A tryptophan in a loop, flanked by a proline and a nearby arginine, marks this site on a bacterial ubiquinone biosynthesis O-methyltransferase. The site also takes in a proline-rich loop and several charged side chains. The binder is a 67-residue minibinder with four helices. All structures and binding outcomes here are computed predictions, and none comes from an experiment.

Target sequence: MRDNVVNSRMSSRTAAGDDPGDRFERLYTEAERGAAVVPWDRDTPHSLLAEWTDRTRPDAAGRRALVVGCGFGRDAEHLARLGFATVAFDISPTAVRTARRRHAGSPVRYETADLLDPPGAWLDGFDLVLESMNVQALPAGTRARAIPAVGRLVAPGGTLLVIAAGRRDDEEVEGPPWPLTRAELDAFAAGPLTPARTEEIVAPDGGLRWRAEFRRPA

Starting binder: MEVIEVLEEFAKDLSEEQGVPYKRAYYFLRNNFFYPLGIDDAEELKKILEKAREKSPNLFELLYGKR

This is the structural model for those sequences.
Amino acid sequence: MRDNVVNSRMSSRTAAGDDPGDRFERLYTEAERGAAVVPWDRDTPHSLLAEWTDRTRPDAAGRRALVVGCGFGRDAEHLARLGFATVAFDISPTAVRTARRRHAGSPVRYETADLLDPPGAWLDGFDLVLESMNVQALPAGTRARAIPAVGRLVAPGGTLLVIAAGRRDDEEVEGPPWPLTRAELDAFAAGPLTPARTEEIVAPDGGLRWRAEFRRPA
Amino acid sequence: MEVIEVLEEFAKDLSEEQGVPYKRAYYFLRNNFFYPLGIDDAEELKKILEKAREKSPNLFELLYGKR
């Protein structure tokens, strides 16, 4: 799992220690010093992404991919290996620096950026946008802004793939992170995006995971 | 061994070590480790959690700042 953090600190005020950006930046800083392990620091992509790409065999030739909240780059490197011209960003400058160091020579472009204020060149810019496990780290107000912001990165004819932890409406979870309800998942269909496929995948522990594709008309 | 048994075992230990309710320890592990990792194999999950416990014994505090 890459870093789940969107730059909520720049656009919201939360109690000290509740800011996802600060929390994960502390973890990444300690990991640089050898004092912590980042559990999602793995060479292989998230299993739900790997399965999706194995099954759907997306045509990467001449196509651009964007990875939201890329962490150390596990999923971005996977998409690049498939042939996508891949951009990957994280709000954590430490995560971006680490990803660049670990994947020296990779064609992935790693950038420090804020989902809520992205470079204008990214708007409507990507044939495949991956949002995996990041929005769930955001508190409700910031999350409501982040969801449509992801959708604005999808090019005409493009696809948004969302991978997230899920919860039923009546499930109380002490976050962060807070798994997404079905309503929150469906909210990715804001603006020009329409749902193309929605999967409720039961995790081995009996819990819920979402994998959903949204399409932007050409 | 099943993924849920691994999570329950580690959550019990974490709850005792951190002095937090078992349910809070369970959701911490599930939502910050298991789901983001994207693995479904219980033995692999166990190895990862053992390594995290060994190398990052204060991870709960590091991520949340206190018990």

Every mutation is in the binder, and each variant is built on the running best and compared with it.

For the p.Pro36Asn variant, the interface is predicted to bind no differently. In helix 2, Asn36 keeps the proline's backbone hydrogen bond to target Arg74, rests against Trp40 and Met133, and hydrogen bonds to Gln136. The added contacts bring no clear benefit, so proline stays.

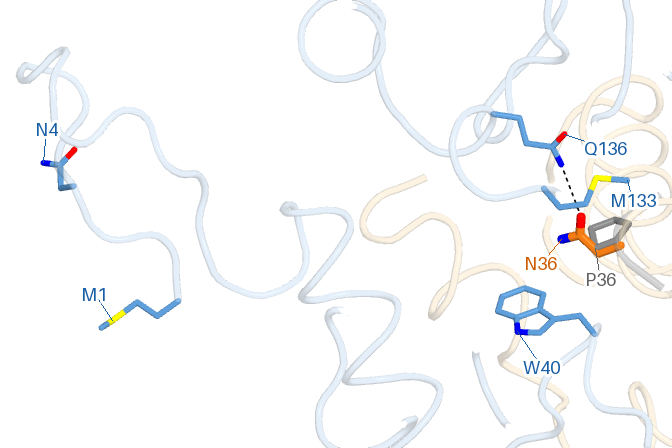
The p.Pro36Asn site, with the old side chain gray, the new one orange, and target residues including Trp40, Met133 and Gln136 blue. These views use one predicted model apiece and draw its polar contacts as dashes; the description keeps to bonds found in a majority of the models.

Predicted binding after p.Leu63Trp is about the same. The larger side chain in helix 4 still meets target Leu27 and also reaches Trp40, while binder Asp40 loses its salt bridge to target Arg209. Gains and losses may cancel, and the starting design remains the running best.

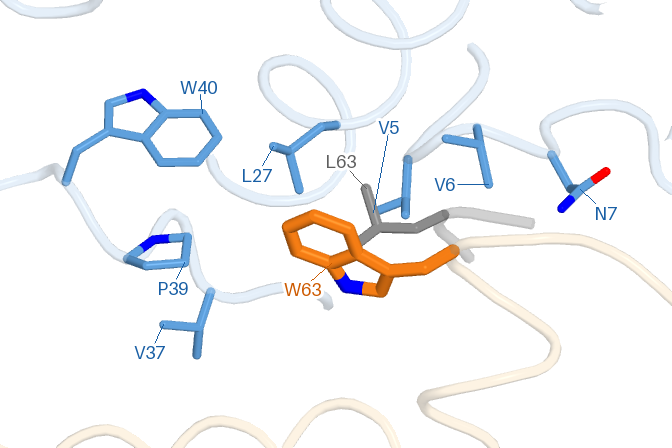
The p.Leu63Trp mutation beside target Leu27, Pro39 and Trp40.

The p.Tyr35Glu variant of the binder gains predicted affinity. Tyr35, in helix 2, lies against target Met133, Ala165 and Ala203 and hydrogen bonds to Asp205. Glutamate keeps the Met133 and Ala165 contacts and forms a salt bridge with target Arg209, which plausibly outweighs repulsion from the nearby Asp205. Glu35 is carried forward.

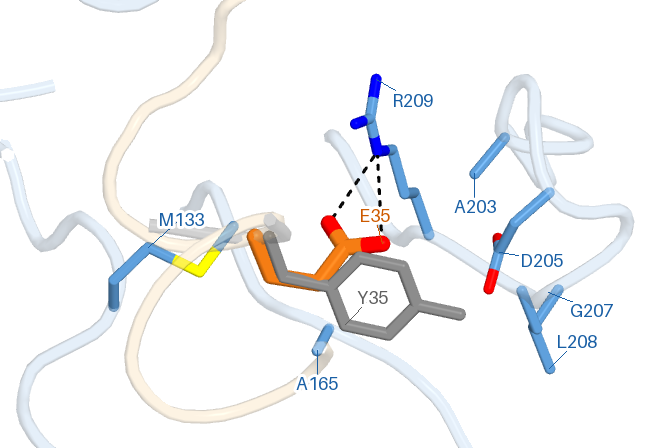
The p.Tyr35Glu mutation among target Met133, Ala165, Asp205 and Arg209.

Here p.Glu35Asp/p.Lys47Glu keeps modelled binding steady. The shorter acid still reaches target Arg209, and binder position 47, in helix 3, has no lasting target contact with either charge. Neither mutation is kept.

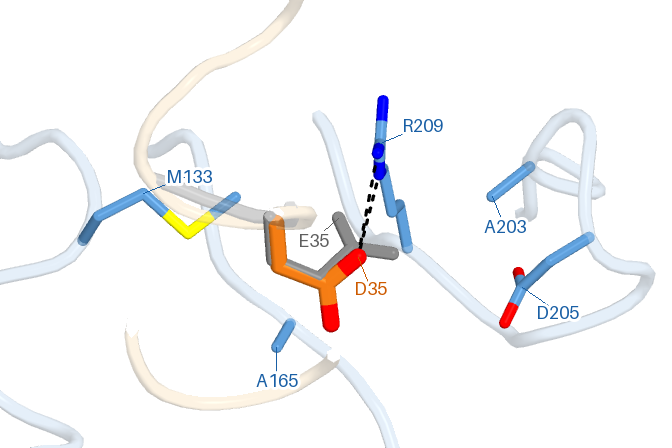
The p.Glu35Asp mutation with target Met133, Ala165 and Arg209.

Against the target, p.Leu59Ile is predicted to perform on par with the running best. Leu59, in helix 4, only grazes target Leu27 and Pro39, whereas isoleucine settles against Leu27. This small hydrophobic rearrangement is not adopted.

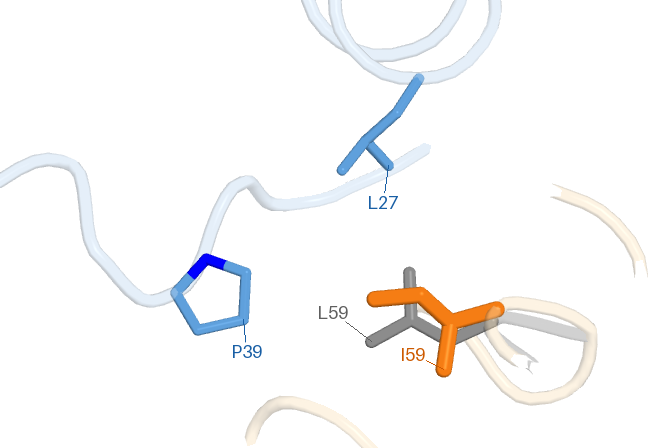
The p.Leu59Ile mutation near target Leu27 and Pro39.

With p.Arg24Pro, the interface is predicted to bind worse. Arg24 forms a salt bridge with target Glu174, which proline hardly reaches. Proline also lacks a backbone amide hydrogen and may unsettle helix 2, so the cost need not come from charge alone. Arginine stays.

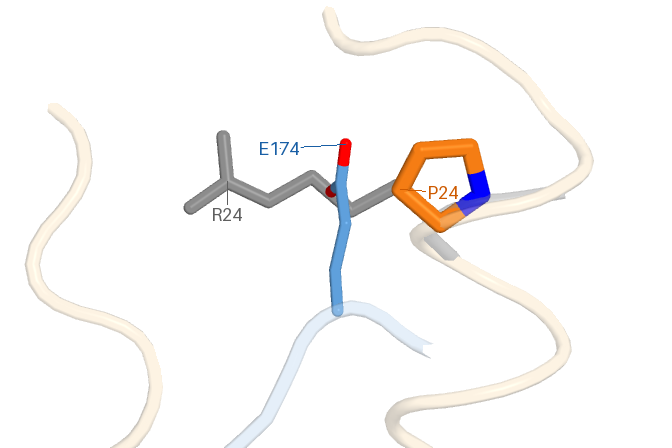
The p.Arg24Pro mutation opposite target Glu174.

Computed binding after p.Asn31Met/p.Asn32Phe is stronger. In helix 2, Met31 retains contact with target Pro177 and Pro179 and adds Ala165. Phe32 lies against target Arg23, Phe24 and Pro177, which Asn32 only brushes. Binder Tyr27 and Arg30 also gain hydrogen bonds to the target backbone. Covering this largely nonpolar surface probably helps, though neither mutation is tested alone. Both join Glu35 in the running best.

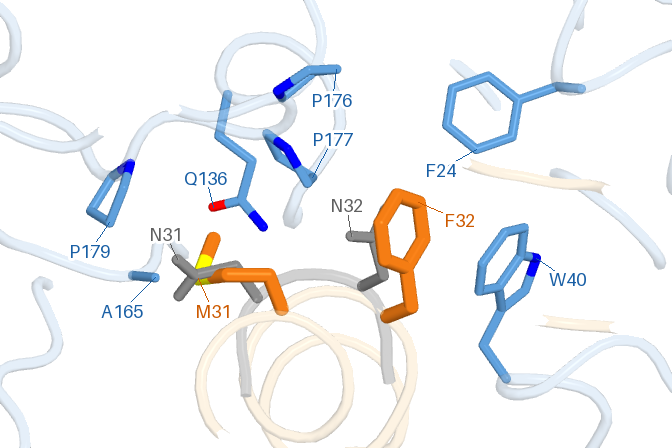
The p.Asn31Met/p.Asn32Phe pair with target Phe24, Ala165, Pro177 and Pro179.

The p.Pro36His/p.Asp40Phe variant loses a great deal of predicted affinity. His36 touches target Trp40 and Met133 but lacks the backbone hydrogen bond to Arg74. In the binder loop after helix 2, Phe40 keeps contact with target Pro204 but cannot reproduce aspartate's hydrogen bond to Ser47 or salt bridge to Arg209. Either mutation could be responsible, and both are dropped.

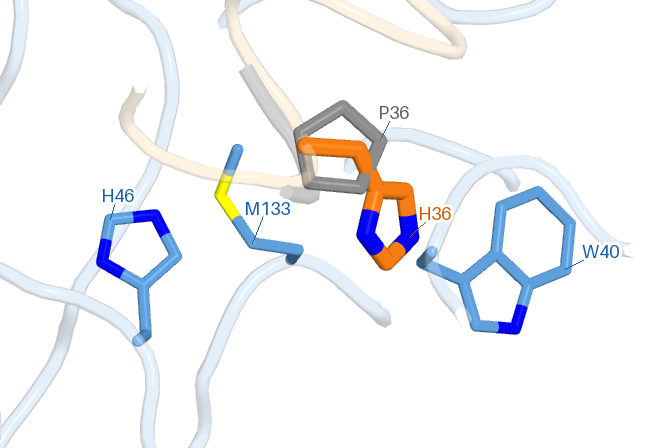
The p.Pro36His mutation beside target Trp40, His46 and Met133.

Here p.Glu35Asp/p.Ser56Asp sharply lowers predicted binding. Asp35 still pairs with target Arg209 but leaves Ala165, while Asp56, in a loop, loses serine's hydrogen bond to the backbone of target Val37. Since Asp35 is tolerated in an earlier variant, suspicion falls on replacing the serine hydroxyl with a charge, although that mutation is not isolated. The running best stands.

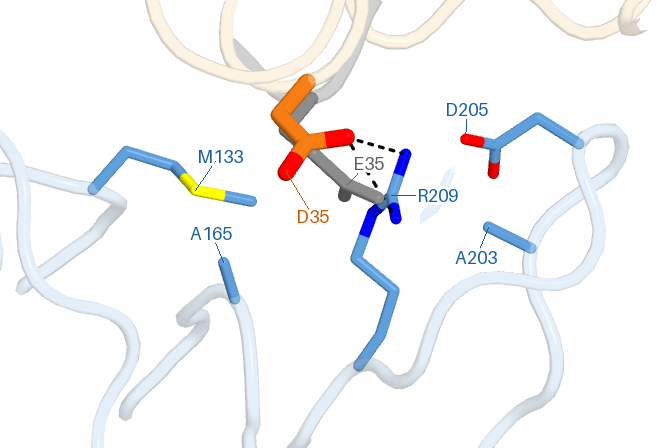
The p.Glu35Asp mutation among target Met133, Asp205 and Arg209.

Against the target, p.Leu7Tyr/p.Tyr27Val is expected to perform worse than the running best. Position 7, in helix 1, touches target Asp205 either way. Tyr27, in helix 2, spans target Val173, Gly175 and Pro179 and hydrogen bonds to the Pro177 backbone, whereas valine reaches only Val173. That shorter reach is the likelier cause, and the pair is discarded.

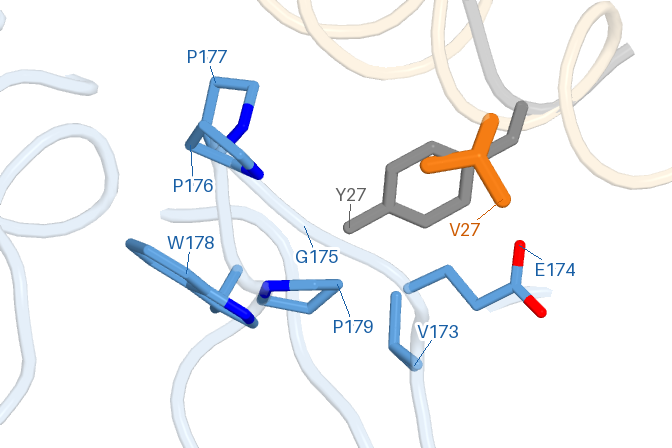
The p.Tyr27Val mutation along the target loop from Val173 to Pro179.

For the p.Leu37Pro variant, the modelled interface binds far worse. Leu37 nestles against target Pro39, Trp40 and Arg42, and its backbone hydrogen bonds to Arg74. With proline, the binder shifts position and this residue meets only target Leu48. Proline probably both removes an anchor and distorts the end of helix 2, and it is rejected.

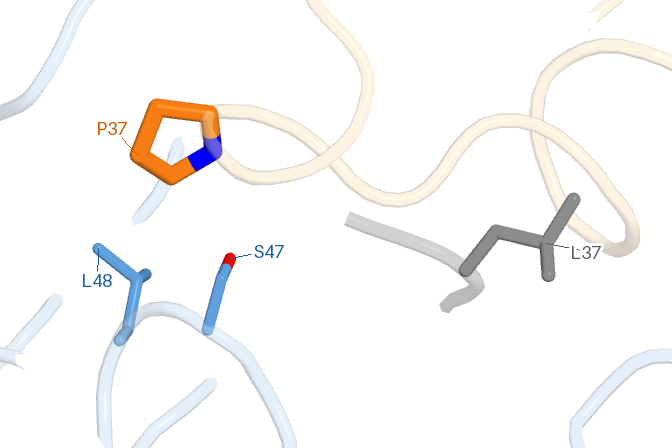
The p.Leu37Pro mutation near target Ser47 and Leu48, with the old binder overlaid on the new pose.

Binding after p.Phe33His is predicted to be weaker. Both rings sit against target Pro39 from helix 2, but the more polar histidine may be a poorer partner for proline's hydrocarbon ring. Binder Arg30 also loses its hydrogen bond to the backbone of target Gly166. Phenylalanine stays.

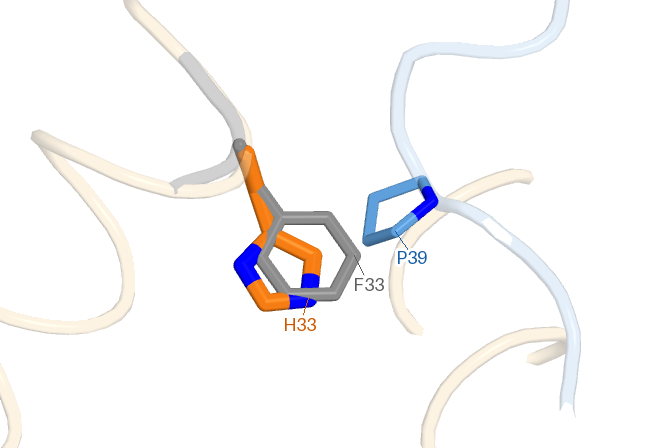
The p.Phe33His mutation next to target Pro39.

The p.Ile4Met variant keeps its predicted affinity. Either side chain leans on target Asp205 from helix 1, and the other contacts are unchanged. Isoleucine is retained.

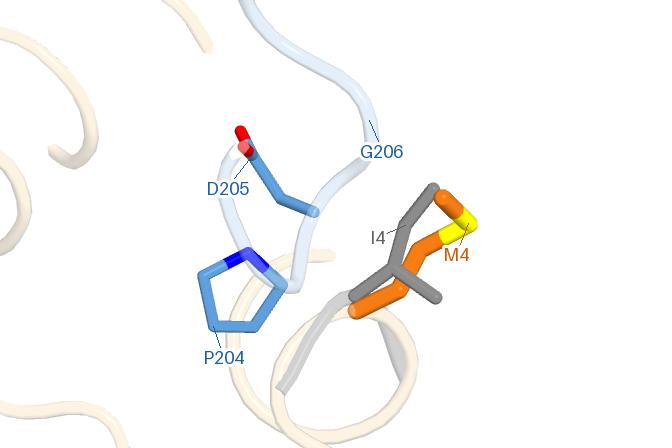
The p.Ile4Met mutation beside target Pro204, Asp205 and Gly206.

Here p.Phe32Ala lowers computed binding. Alanine gives up the ring's contacts with target Arg23, Phe24 and Pro177 and merely skims Pro39 and Trp40. This single mutation suggests that bulk at binder position 32 contributes in its own right, and Phe32 stays.

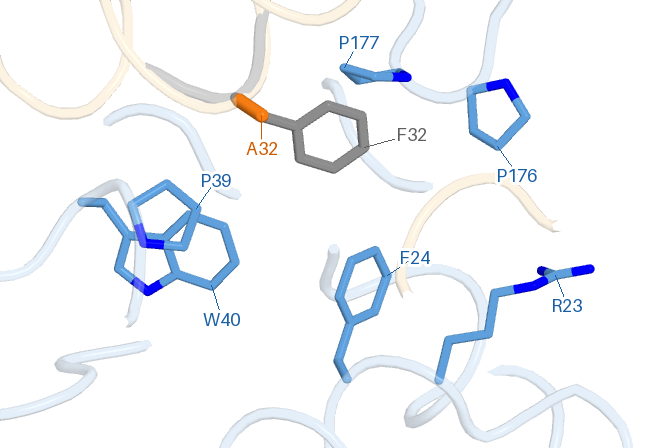
The p.Phe32Ala mutation with target Arg23, Phe24 and Pro177.

Against the target, p.Phe33Ile/p.Leu37Phe is predicted to fall short of the running best. Ile33 nearly loses touch with target Pro39, and Phe37 leaves it too, lying against target Trp40 and Arg74. Uncovering Pro39 may matter, but this variant cannot separate the mutations. Neither is kept.

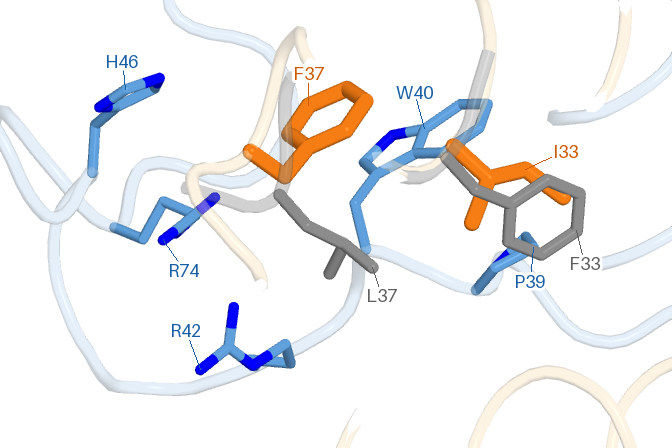
The p.Phe33Ile/p.Leu37Phe pair among target Pro39, Trp40, Arg42 and Arg74.

With p.Phe32Ile, the interface is expected to bind no differently. Isoleucine holds on to target Phe24 and Pro177 and trades Arg23 for Pro39 and Trp40. A sizeable hydrophobic side chain appears sufficient here, even without a ring. The running best keeps Phe32.

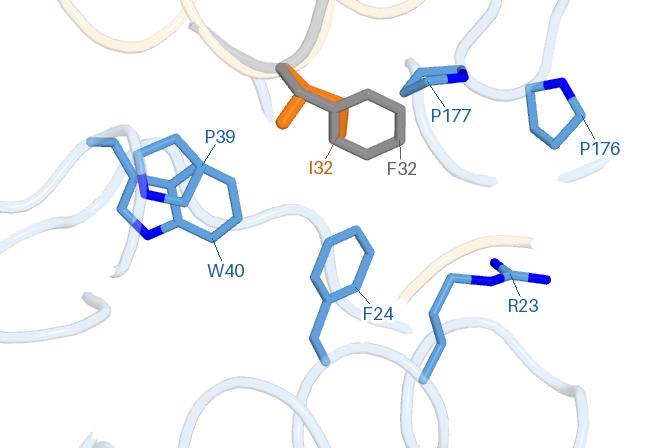
The p.Phe32Ile mutation among target Phe24, Pro39, Trp40 and Pro177.

Modelled binding after p.Leu37Phe alone is weaker. The ring retains leucine's packing partners, target Pro39, Trp40 and Arg42, and adds others, so its own contacts do not readily explain the drop. Its bulk may displace neighbours, since binder Met31 parts from target Ala165 and binder Phe34 from target Arg209. Leucine stays.

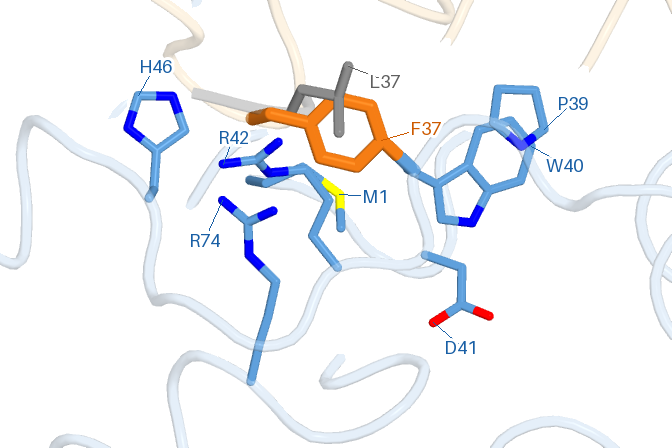
The p.Leu37Phe mutation with target Pro39, Trp40, Arg42 and Arg74.

The p.Arg24Lys/p.Arg30Asn variant loses predicted affinity. Despite its positive charge, Lys24 does not maintain the salt bridge with target Glu174. Further along helix 2, Asn30 hydrogen bonds to target Asp205 in place of arginine's bonds to the Gly166 and Leu208 backbones. Arginine's reach may matter at either position, and both arginines are kept.

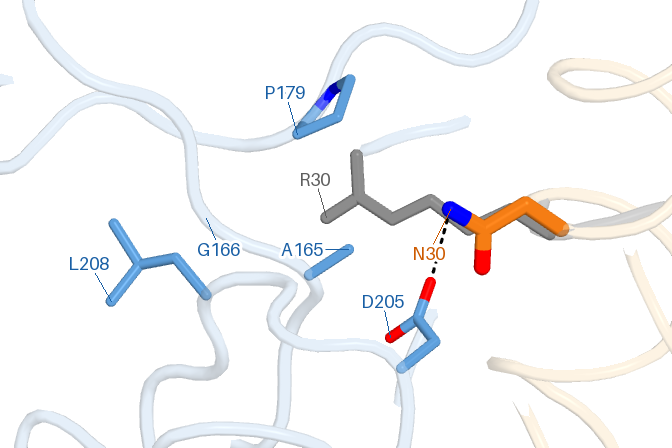
The p.Arg30Asn mutation near target Gly166, Asp205 and Leu208.

The best design overall is p.Asn31Met/p.Asn32Phe/p.Tyr35Glu. It is predicted to bind far better than the starting binder, and its interface is modelled with confidence.

Final binder: MEVIEVLEEFAKDLSEEQGVPYKRAYYFLRMFFFEPLGIDDAEELKKILEKAREKSPNLFELLYGKR

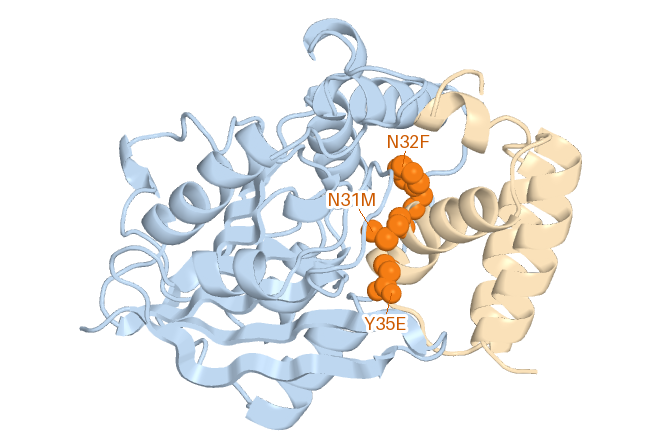
The final complex, with the target pale blue, the binder pale orange and the side chains that differ from the start as orange spheres.

The predictions favor an interface carried by binder helix 2 and the loop after it. Position 35 suits an acid facing target Arg209, with glutamate the best supported. Positions 31 and 32 suit hydrophobic side chains against the target's proline-rich loop and Phe24: methionine at 31, together with phenylalanine or isoleucine at 32. Phe33 and Leu37 are the preferred partners for target Pro39. The predictions also favor keeping binder Arg24 and, on the weaker evidence of paired mutations, Tyr27, Arg30, Asp40 and Ser56 for their polar contacts.

Binder positions 4, 59 and 63 accept the hydrophobic replacements tried, and position 36 accepts asparagine, all without predicted gain, so extra contacts alone are no guarantee. The choices to avoid are proline at 24 or 37, a side chain as small as alanine at 32, histidine at 33 and a bulky ring at 37.